A binder for this site on a DUF86 domain-containing protein from Desulfovibrionaceae has to cover a mostly helical surface of mixed chemistry. Leucine, proline, alanine and phenylalanine offer nonpolar packing, but they lie among acidic and polar groups that are costly to bury without a partner. The structures and binding effects described here may be plausible, but all are computed predictions and none has been measured.

Target sequence: MNKTDLGIFKLLDDMRISSERILATLEGQTRESFLDSEASWAAQDIIARRLSIIGEAAASLSRKYPDFCEKHPEIPFRVIIGMRNILVHDYGAIDWMLVWNTIQQDIPPLFAHVCSLMQLLDAD

Starting binder, a 68-residue minibinder: MSEDERVAEEAMRAMAEIIKEELGEEYADSFRKTVKTIMSSGLSTQIKFSVLRSLLRLYLELIARERR

Predicted starting complex, target first:
Amino acid sequence: MNKTDLGIFKLLDDMRISSERILATLEGQTRESFLDSEASWAAQDIIARRLSIIGEAAASLSRKYPDFCEKHPEIPFRVIIGMRNILVHDYGAIDWMLVWNTIQQDIPPLFAHVCSLMQLLDAD
Amino acid sequence: MSEDERVAEEAMRAMAEIIKEELGEEYADSFRKTVKTIMSSGLSTQIKFSVLRSLLRLYLELIARERR
């Protein structure tokens, strides 16, 4: 794997690890249990942190490897970076229903797509 | 591994052969390894299947693009 591919691979791996952690954290959660901050503040904190890590990795990919990002529209980089910006700048006003819906819709595909891209980079 | 997961893995092996025919061995090998990564995870069966459905959608879209 050349130096460029290794740099991309490491950022995708950051996204993989955090997306897997999000999925594991939400196992056994319902919408209602997750939105109950008194019962689920630890899960909410983990999710916010992991989404921020994913967004930072996506931002780094877009800055350092824009050609890669253009070739892989299956990863919605603009949406991911936008979510991170909200979490970092408006953390006191986080809309946890929006977060729940985004995770259910977007994290399983992200995990699948990132894993597949990492295998392609590793294969030569 | 559950019976449902075993059946799913067998279906994914068949899908990998279709991917090989349509996209070539490099893509088929990546698909097989990705399925293995998903299925060996500590995630529940339901989450594994949600992830597999997303992976299948990705590869079906890649096949559709190749045929154009």

The binder meets the target with its second and third helices and the loop between them. Each mutant is made from the working design, the best so far, and is compared with it.

## Mutant 1: T34I/I47L

Binder Thr34, in helix 2, packs against target Cys115 and Ser116, while Ile47, in helix 3, lies against target Leu23 and Glu27. With both replaced, the mutant ranks far worse. No reliable binding arrangement is predicted. Extra bulk at 34 or altered branching at 47 could spoil the fit, but the two cannot be separated.

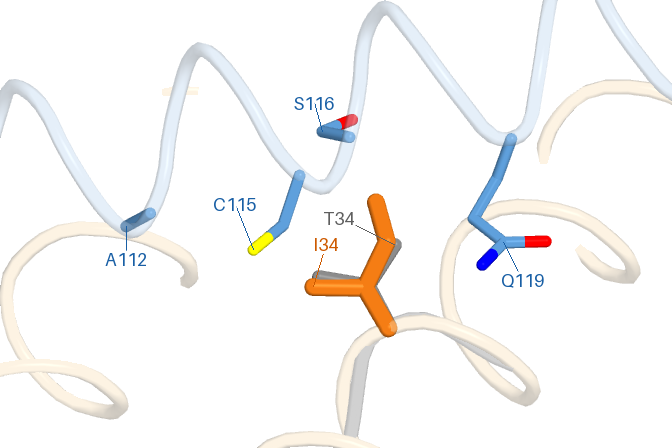
T34I, overlaid on the earlier design's pose near target Ala112, Cys115, Ser116 and Gln119, with the old side chain gray, the new one orange and target residues blue. Here and below, any dashes link polar atoms that lie close in one sampled model; the discussion ignores those that don't recur across predictions.

## Mutant 2: S50A

Ser50, in binder helix 3, only grazes target Pro108. Alanine leaves the score essentially unchanged and is not kept. Its contact is just as faint, suggesting that the serine hydroxyl contributes little.

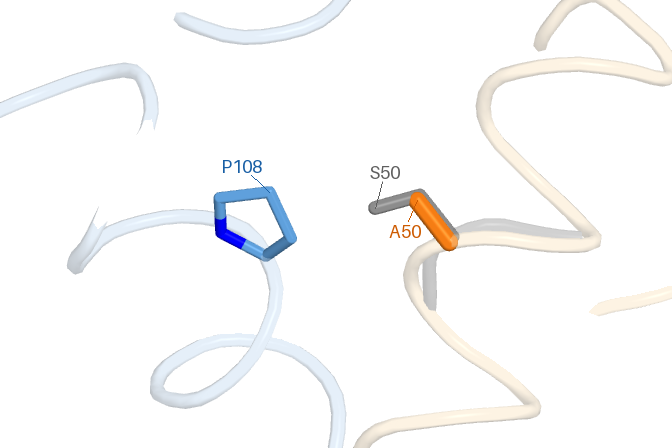
S50A beside target Pro108.

## Mutant 3: S44E/L58I/Y59F

Ser44, in the binder's loop, hydrogen-bonds to target Glu27 through backbone and side chain. In helix 3, Leu58 packs against target Glu74 and His113, and Tyr59 hydrogen-bonds to target Ser116. The triple mutant is far inferior by the score, and its placement is uncertain. Glu44 may repel Glu27, and Phe59 lacks the bonding hydroxyl, though neither effect is isolated.

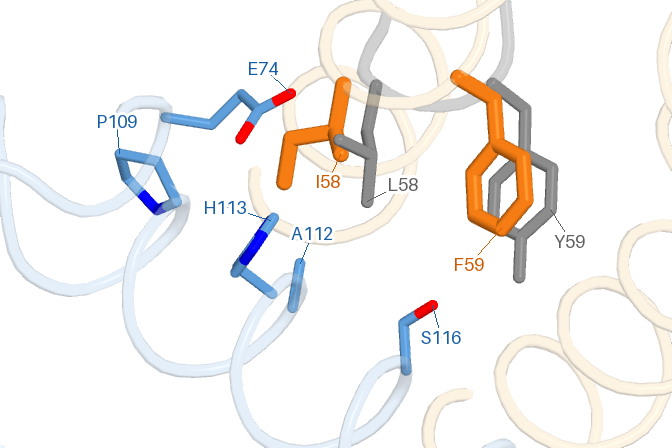
L58I and Y59F with target Glu74, Pro109, Ala112, His113 and Ser116.

## Mutant 4: E26K

Binder Glu26, in helix 2, makes only glancing contact with target Leu120 and Asp124. The lysine mutant ranks far better and becomes the working design. Lys26 forms a salt bridge with Asp124 and packs against target Leu120 and Ala123. The reversal probably turns repulsion into attraction, while lysine's hydrocarbon stem covers the nonpolar neighbors.

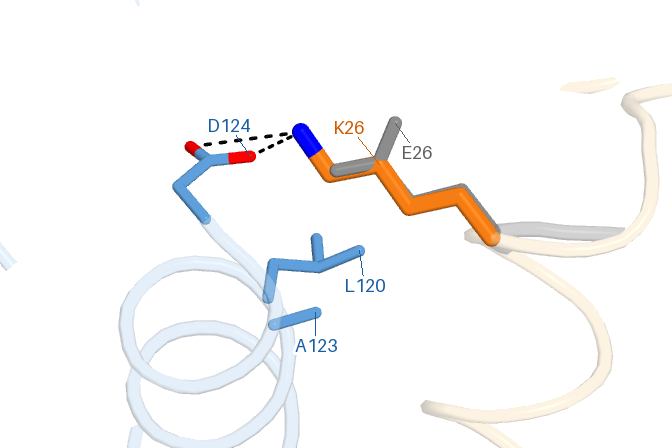
E26K with target Leu120, Ala123 and Asp124.

## Mutant 5: L43M/S44M/Y59H

In the binder's loop, Leu43 rests on target Leu23 and Ala24, and the Ser44 backbone bonds to target Glu27. Binder Tyr59 bonds to target Ser116. By the score, this combination is far inferior. Met43 trades Ala24 for target Phe111, Met44 merely packs against Glu27, and His59 hardly reaches Ser116. Binder Lys26 also loses target Ala123. The two missing hydrogen bonds may account for part of the drop.

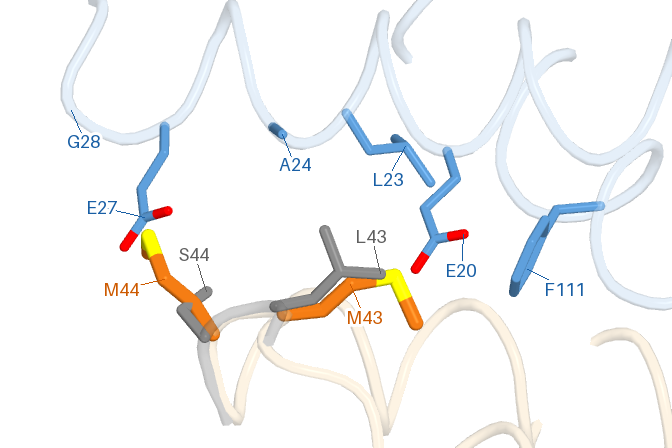
L43M and S44M with target Glu20, Leu23, Ala24, Glu27, Gly28 and Phe111.

## Mutant 6: K26N/L55V

Binder Lys26 pairs with target Asp124 and covers Leu120 and Ala123, whereas Leu55, in helix 3, just brushes target Ala112 and Ser116. This mutant ranks far worse. Asn26 makes no lasting contact, although Val55 packs on Ala112. Binder Tyr59 and Ser30 lose their bonds to Ser116, with Ser30 switching to the target Gln119 backbone. Losing the salt bridge is a likely cause, though L55V may contribute.

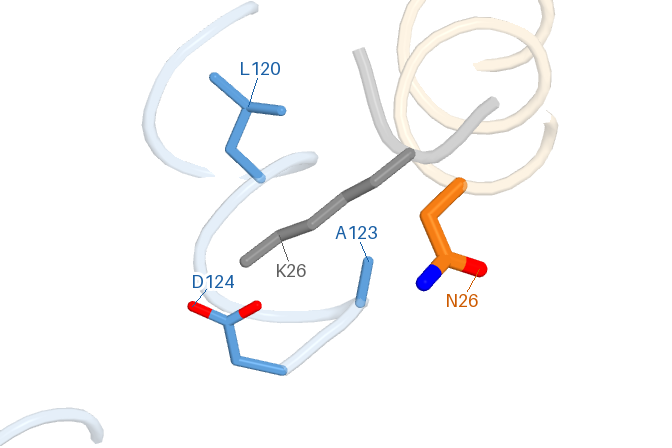
K26N with target Leu120, Ala123 and Asp124.

## Mutant 7: S50R

Binder Ser50 has only its faint contact with target Pro108. Arginine proves superior by the score and is carried forward. Arg50 packs on Pro108 and hydrogen-bonds to both backbone and side chain of target Gln104. Its length apparently reaches partners that serine and alanine cannot.

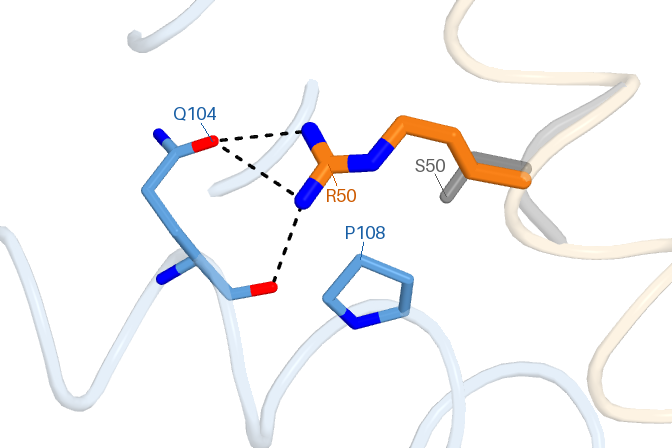
S50R with target Gln104 and Pro108.

## Mutant 8: V51A

Val51, in binder helix 3, sits against target Pro108, Phe111 and Ala112. Shortened to alanine, it gives a mutant that ranks far worse. All three contacts become marginal, probably leaving this nonpolar patch underfilled. Binder Ile38 and Leu43 pick up Ala112 and Phe111 respectively, without making up the loss, and Ile47 leaves target Glu27.

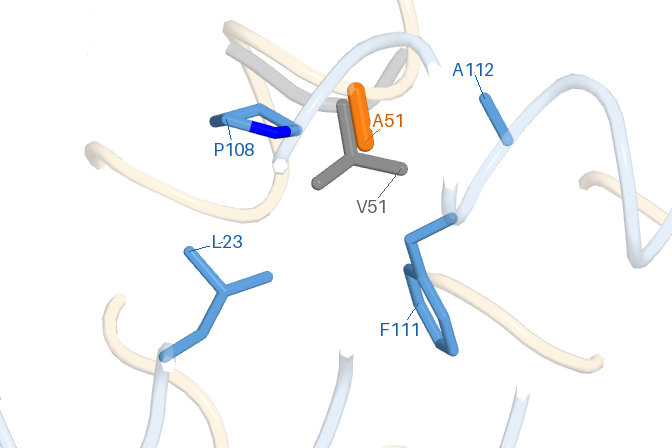
V51A with target Leu23, Pro108, Phe111 and Ala112.

## Mutant 9: V51I

Isoleucine adds one carbon to binder Val51, which touches target Pro108, Phe111 and Ala112. The ranking is about the same, so valine stays. Ile51 retains all three contacts and adds target Leu23. The patch seems to accept a larger beta-branched residue without rewarding it.

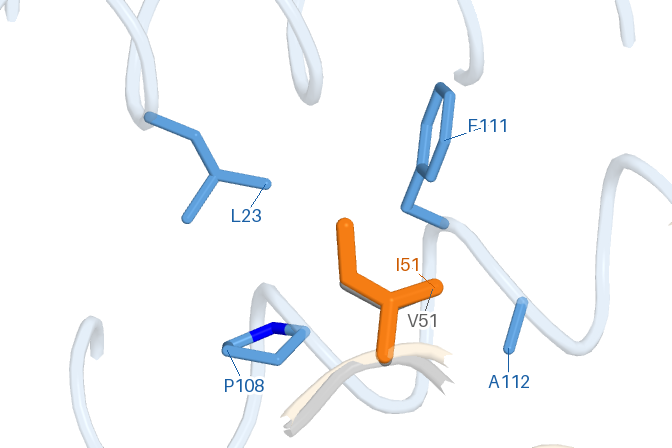
V51I with target Leu23, Pro108, Phe111 and Ala112.

## Mutant 10: S44K/V51A/S54A

The binder's Ser44 backbone bonds to target Glu27, Val51 fills the patch around target Phe111, and Ser54, in helix 3, packs on target Pro109. The result is far inferior by the score, with no dependable model of the complex. V51A is already very damaging alone, so little can be inferred about the other two substitutions.

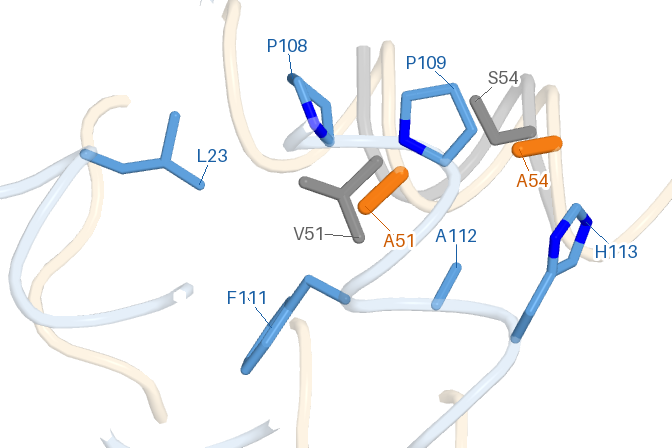
V51A and S54A with target Leu23, Pro108, Pro109, Phe111, Ala112 and His113.

## Mutant 11: V51L

Leucine now replaces binder Val51 against target Pro108, Phe111 and Ala112. The mutant ranks worse. Leu51 gains target Leu23 but loses Ala112, and target Glu27 gains a bond from binder Ser44 while losing contact with Ile47. Since equally large isoleucine is tolerated, branching close to the backbone probably suits this patch better.

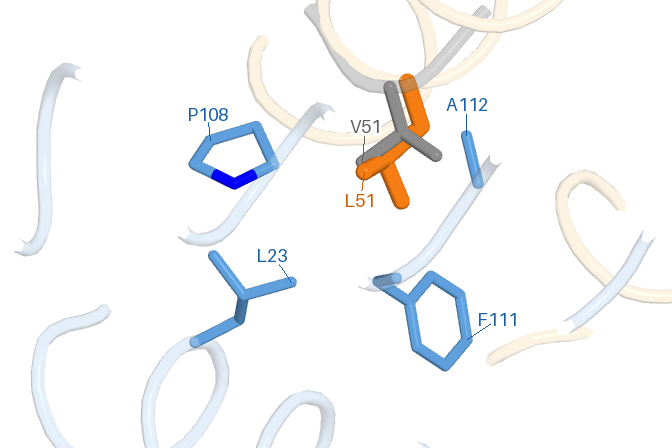
V51L with target Leu23, Pro108, Phe111 and Ala112.

## Mutant 12: L43M

Binder Leu43 packs on target Leu23 and Ala24. Methionine, tested alone, is inferior by the score. It keeps Leu23 and exchanges Ala24 for target Phe111, while binder Ser44 gains a bond to target Glu27. These contacts do not explain the decline, though methionine's flexibility may carry a cost.

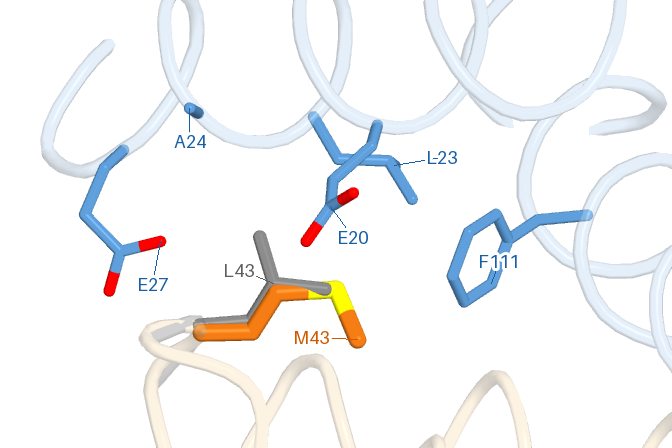
L43M with target Glu20, Leu23, Ala24, Glu27 and Phe111.

## Mutant 13: S54T

Binder Ser54 lies against target Pro109. Adding a methyl group makes the mutant rank far worse, and it can no longer be placed with confidence. The helices may approach too closely here for a branched side chain.

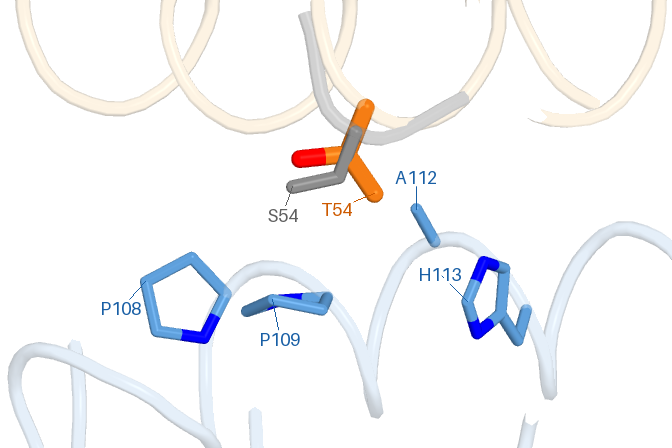
S54T with target Pro108, Pro109, Ala112 and His113.

## Mutant 14: S44A

Binder Ser44 holds target Glu27 through a backbone hydrogen bond. The alanine mutant ranks about level with the working design and is not adopted. Ala44 preserves that bond and packs against Glu27, so the hydroxyl appears dispensable.

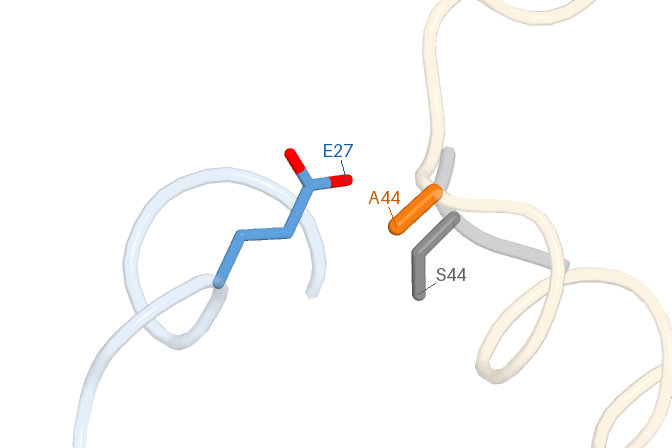
S44A beside target Glu27.

## Mutant 15: S30A/L43F

Ser30, in binder helix 2, bonds to the target Ser116 backbone and packs on Gln119 and Leu120. Binder Leu43 covers target Leu23 and Ala24. The pair is superior by the score, and both substitutions enter the working design. Ala30 keeps the packing without the bond, Phe43 spans target Glu20, Leu23 and Phe111, and binder Ser44 regains its side-chain bond to target Glu27. A broad, rigid ring may cover this surface well, and alanine favors helices, but either could supply the gain.

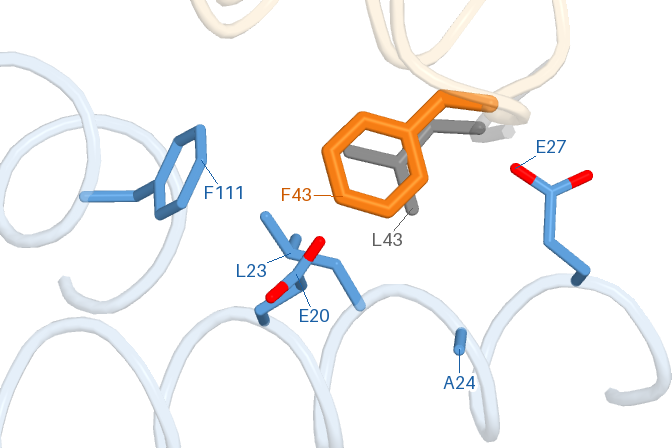
L43F with target Glu20, Leu23, Ala24, Glu27 and Phe111.

## Mutant 16: I38E

Ile38, in binder helix 2, scarcely meets target Phe111. Glutamate makes no clear difference to the ranking, and isoleucine stays. Glu38 is equally peripheral. Binder Arg65 gains a salt bridge with target Glu74, Phe43 shifts from Phe111 to target Ala24, and Thr34 loses target Ser116. These changes may roughly cancel.

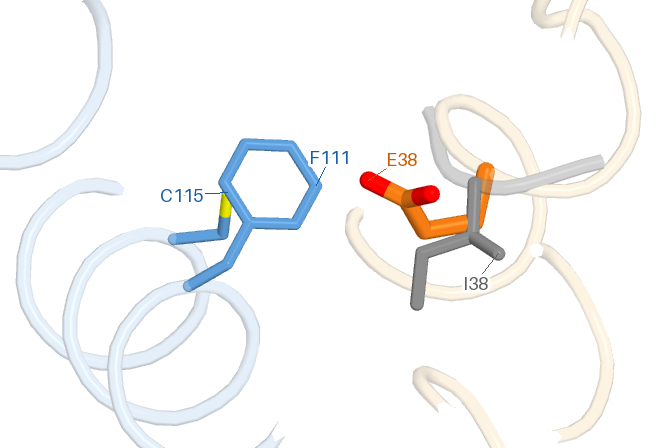
I38E with target Phe111 and Cys115.

## Mutant 17: A11E/I47T/S54A

Ala11, in binder helix 1, has no stable target contact. Binder Ile47 packs on target Leu23 and Glu27, and Ser54 on target Pro109. This mutant ranks better, and all three substitutions are kept. Glu11 still has no steady partner, Thr47 exchanges its packing for a hydrogen bond to Glu27, and Ala54 remains against Pro109. A hydroxyl plausibly suits the carboxylate, and alanine the tight space, but their separate effects are unknown.

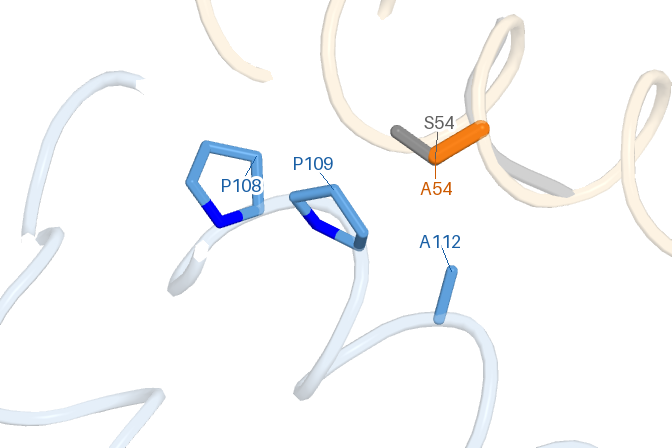
S54A with target Pro108, Pro109 and Ala112.

## What the predictions favor

The best design overall carries A11E/E26K/S30A/L43F/I47T/R50-containing helix 3 with S54A, the arginine coming from S50R. It ranks far better than the start, and its interface is modelled with confidence.

Final sequence: MSEDERVAEEEMRAMAEIIKEELGEKYADAFRKTVKTIMSSGFSTQTKFRVLRALLRLYLELIARERR

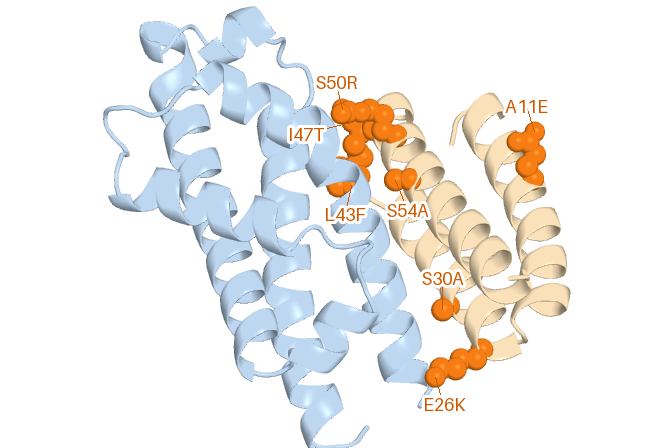
The whole final complex, with the target pale blue, the binder pale orange and side chains that differ from the start as orange spheres.

The predictions favor long, positive side chains at two binder positions: lysine at 26 for target Asp124 and arginine at 50 for target Gln104. Between them, binder position 51 needs valine or isoleucine against target Pro108, Phe111 and Ala112, and position 54 needs serine or alanine against target Pro109.

Target Glu27 is served by the backbone of binder residue 44, which can be serine or alanine, and by Thr47. Thr47, Phe43 and Ala30 all belong to favored combinations, although none is tested alone. Binder Tyr27, Lys33, Thr34, Leu58 and Tyr59 complete the interface, with their individual importance unresolved.

The clearest things to avoid in the binder are an acid at 26, alanine or leucine at 51, threonine at 54 and methionine at 43. Long side chains at 44 and replacements for Tyr59 also warrant caution, since they appear only in combinations predicted to bind far more poorly.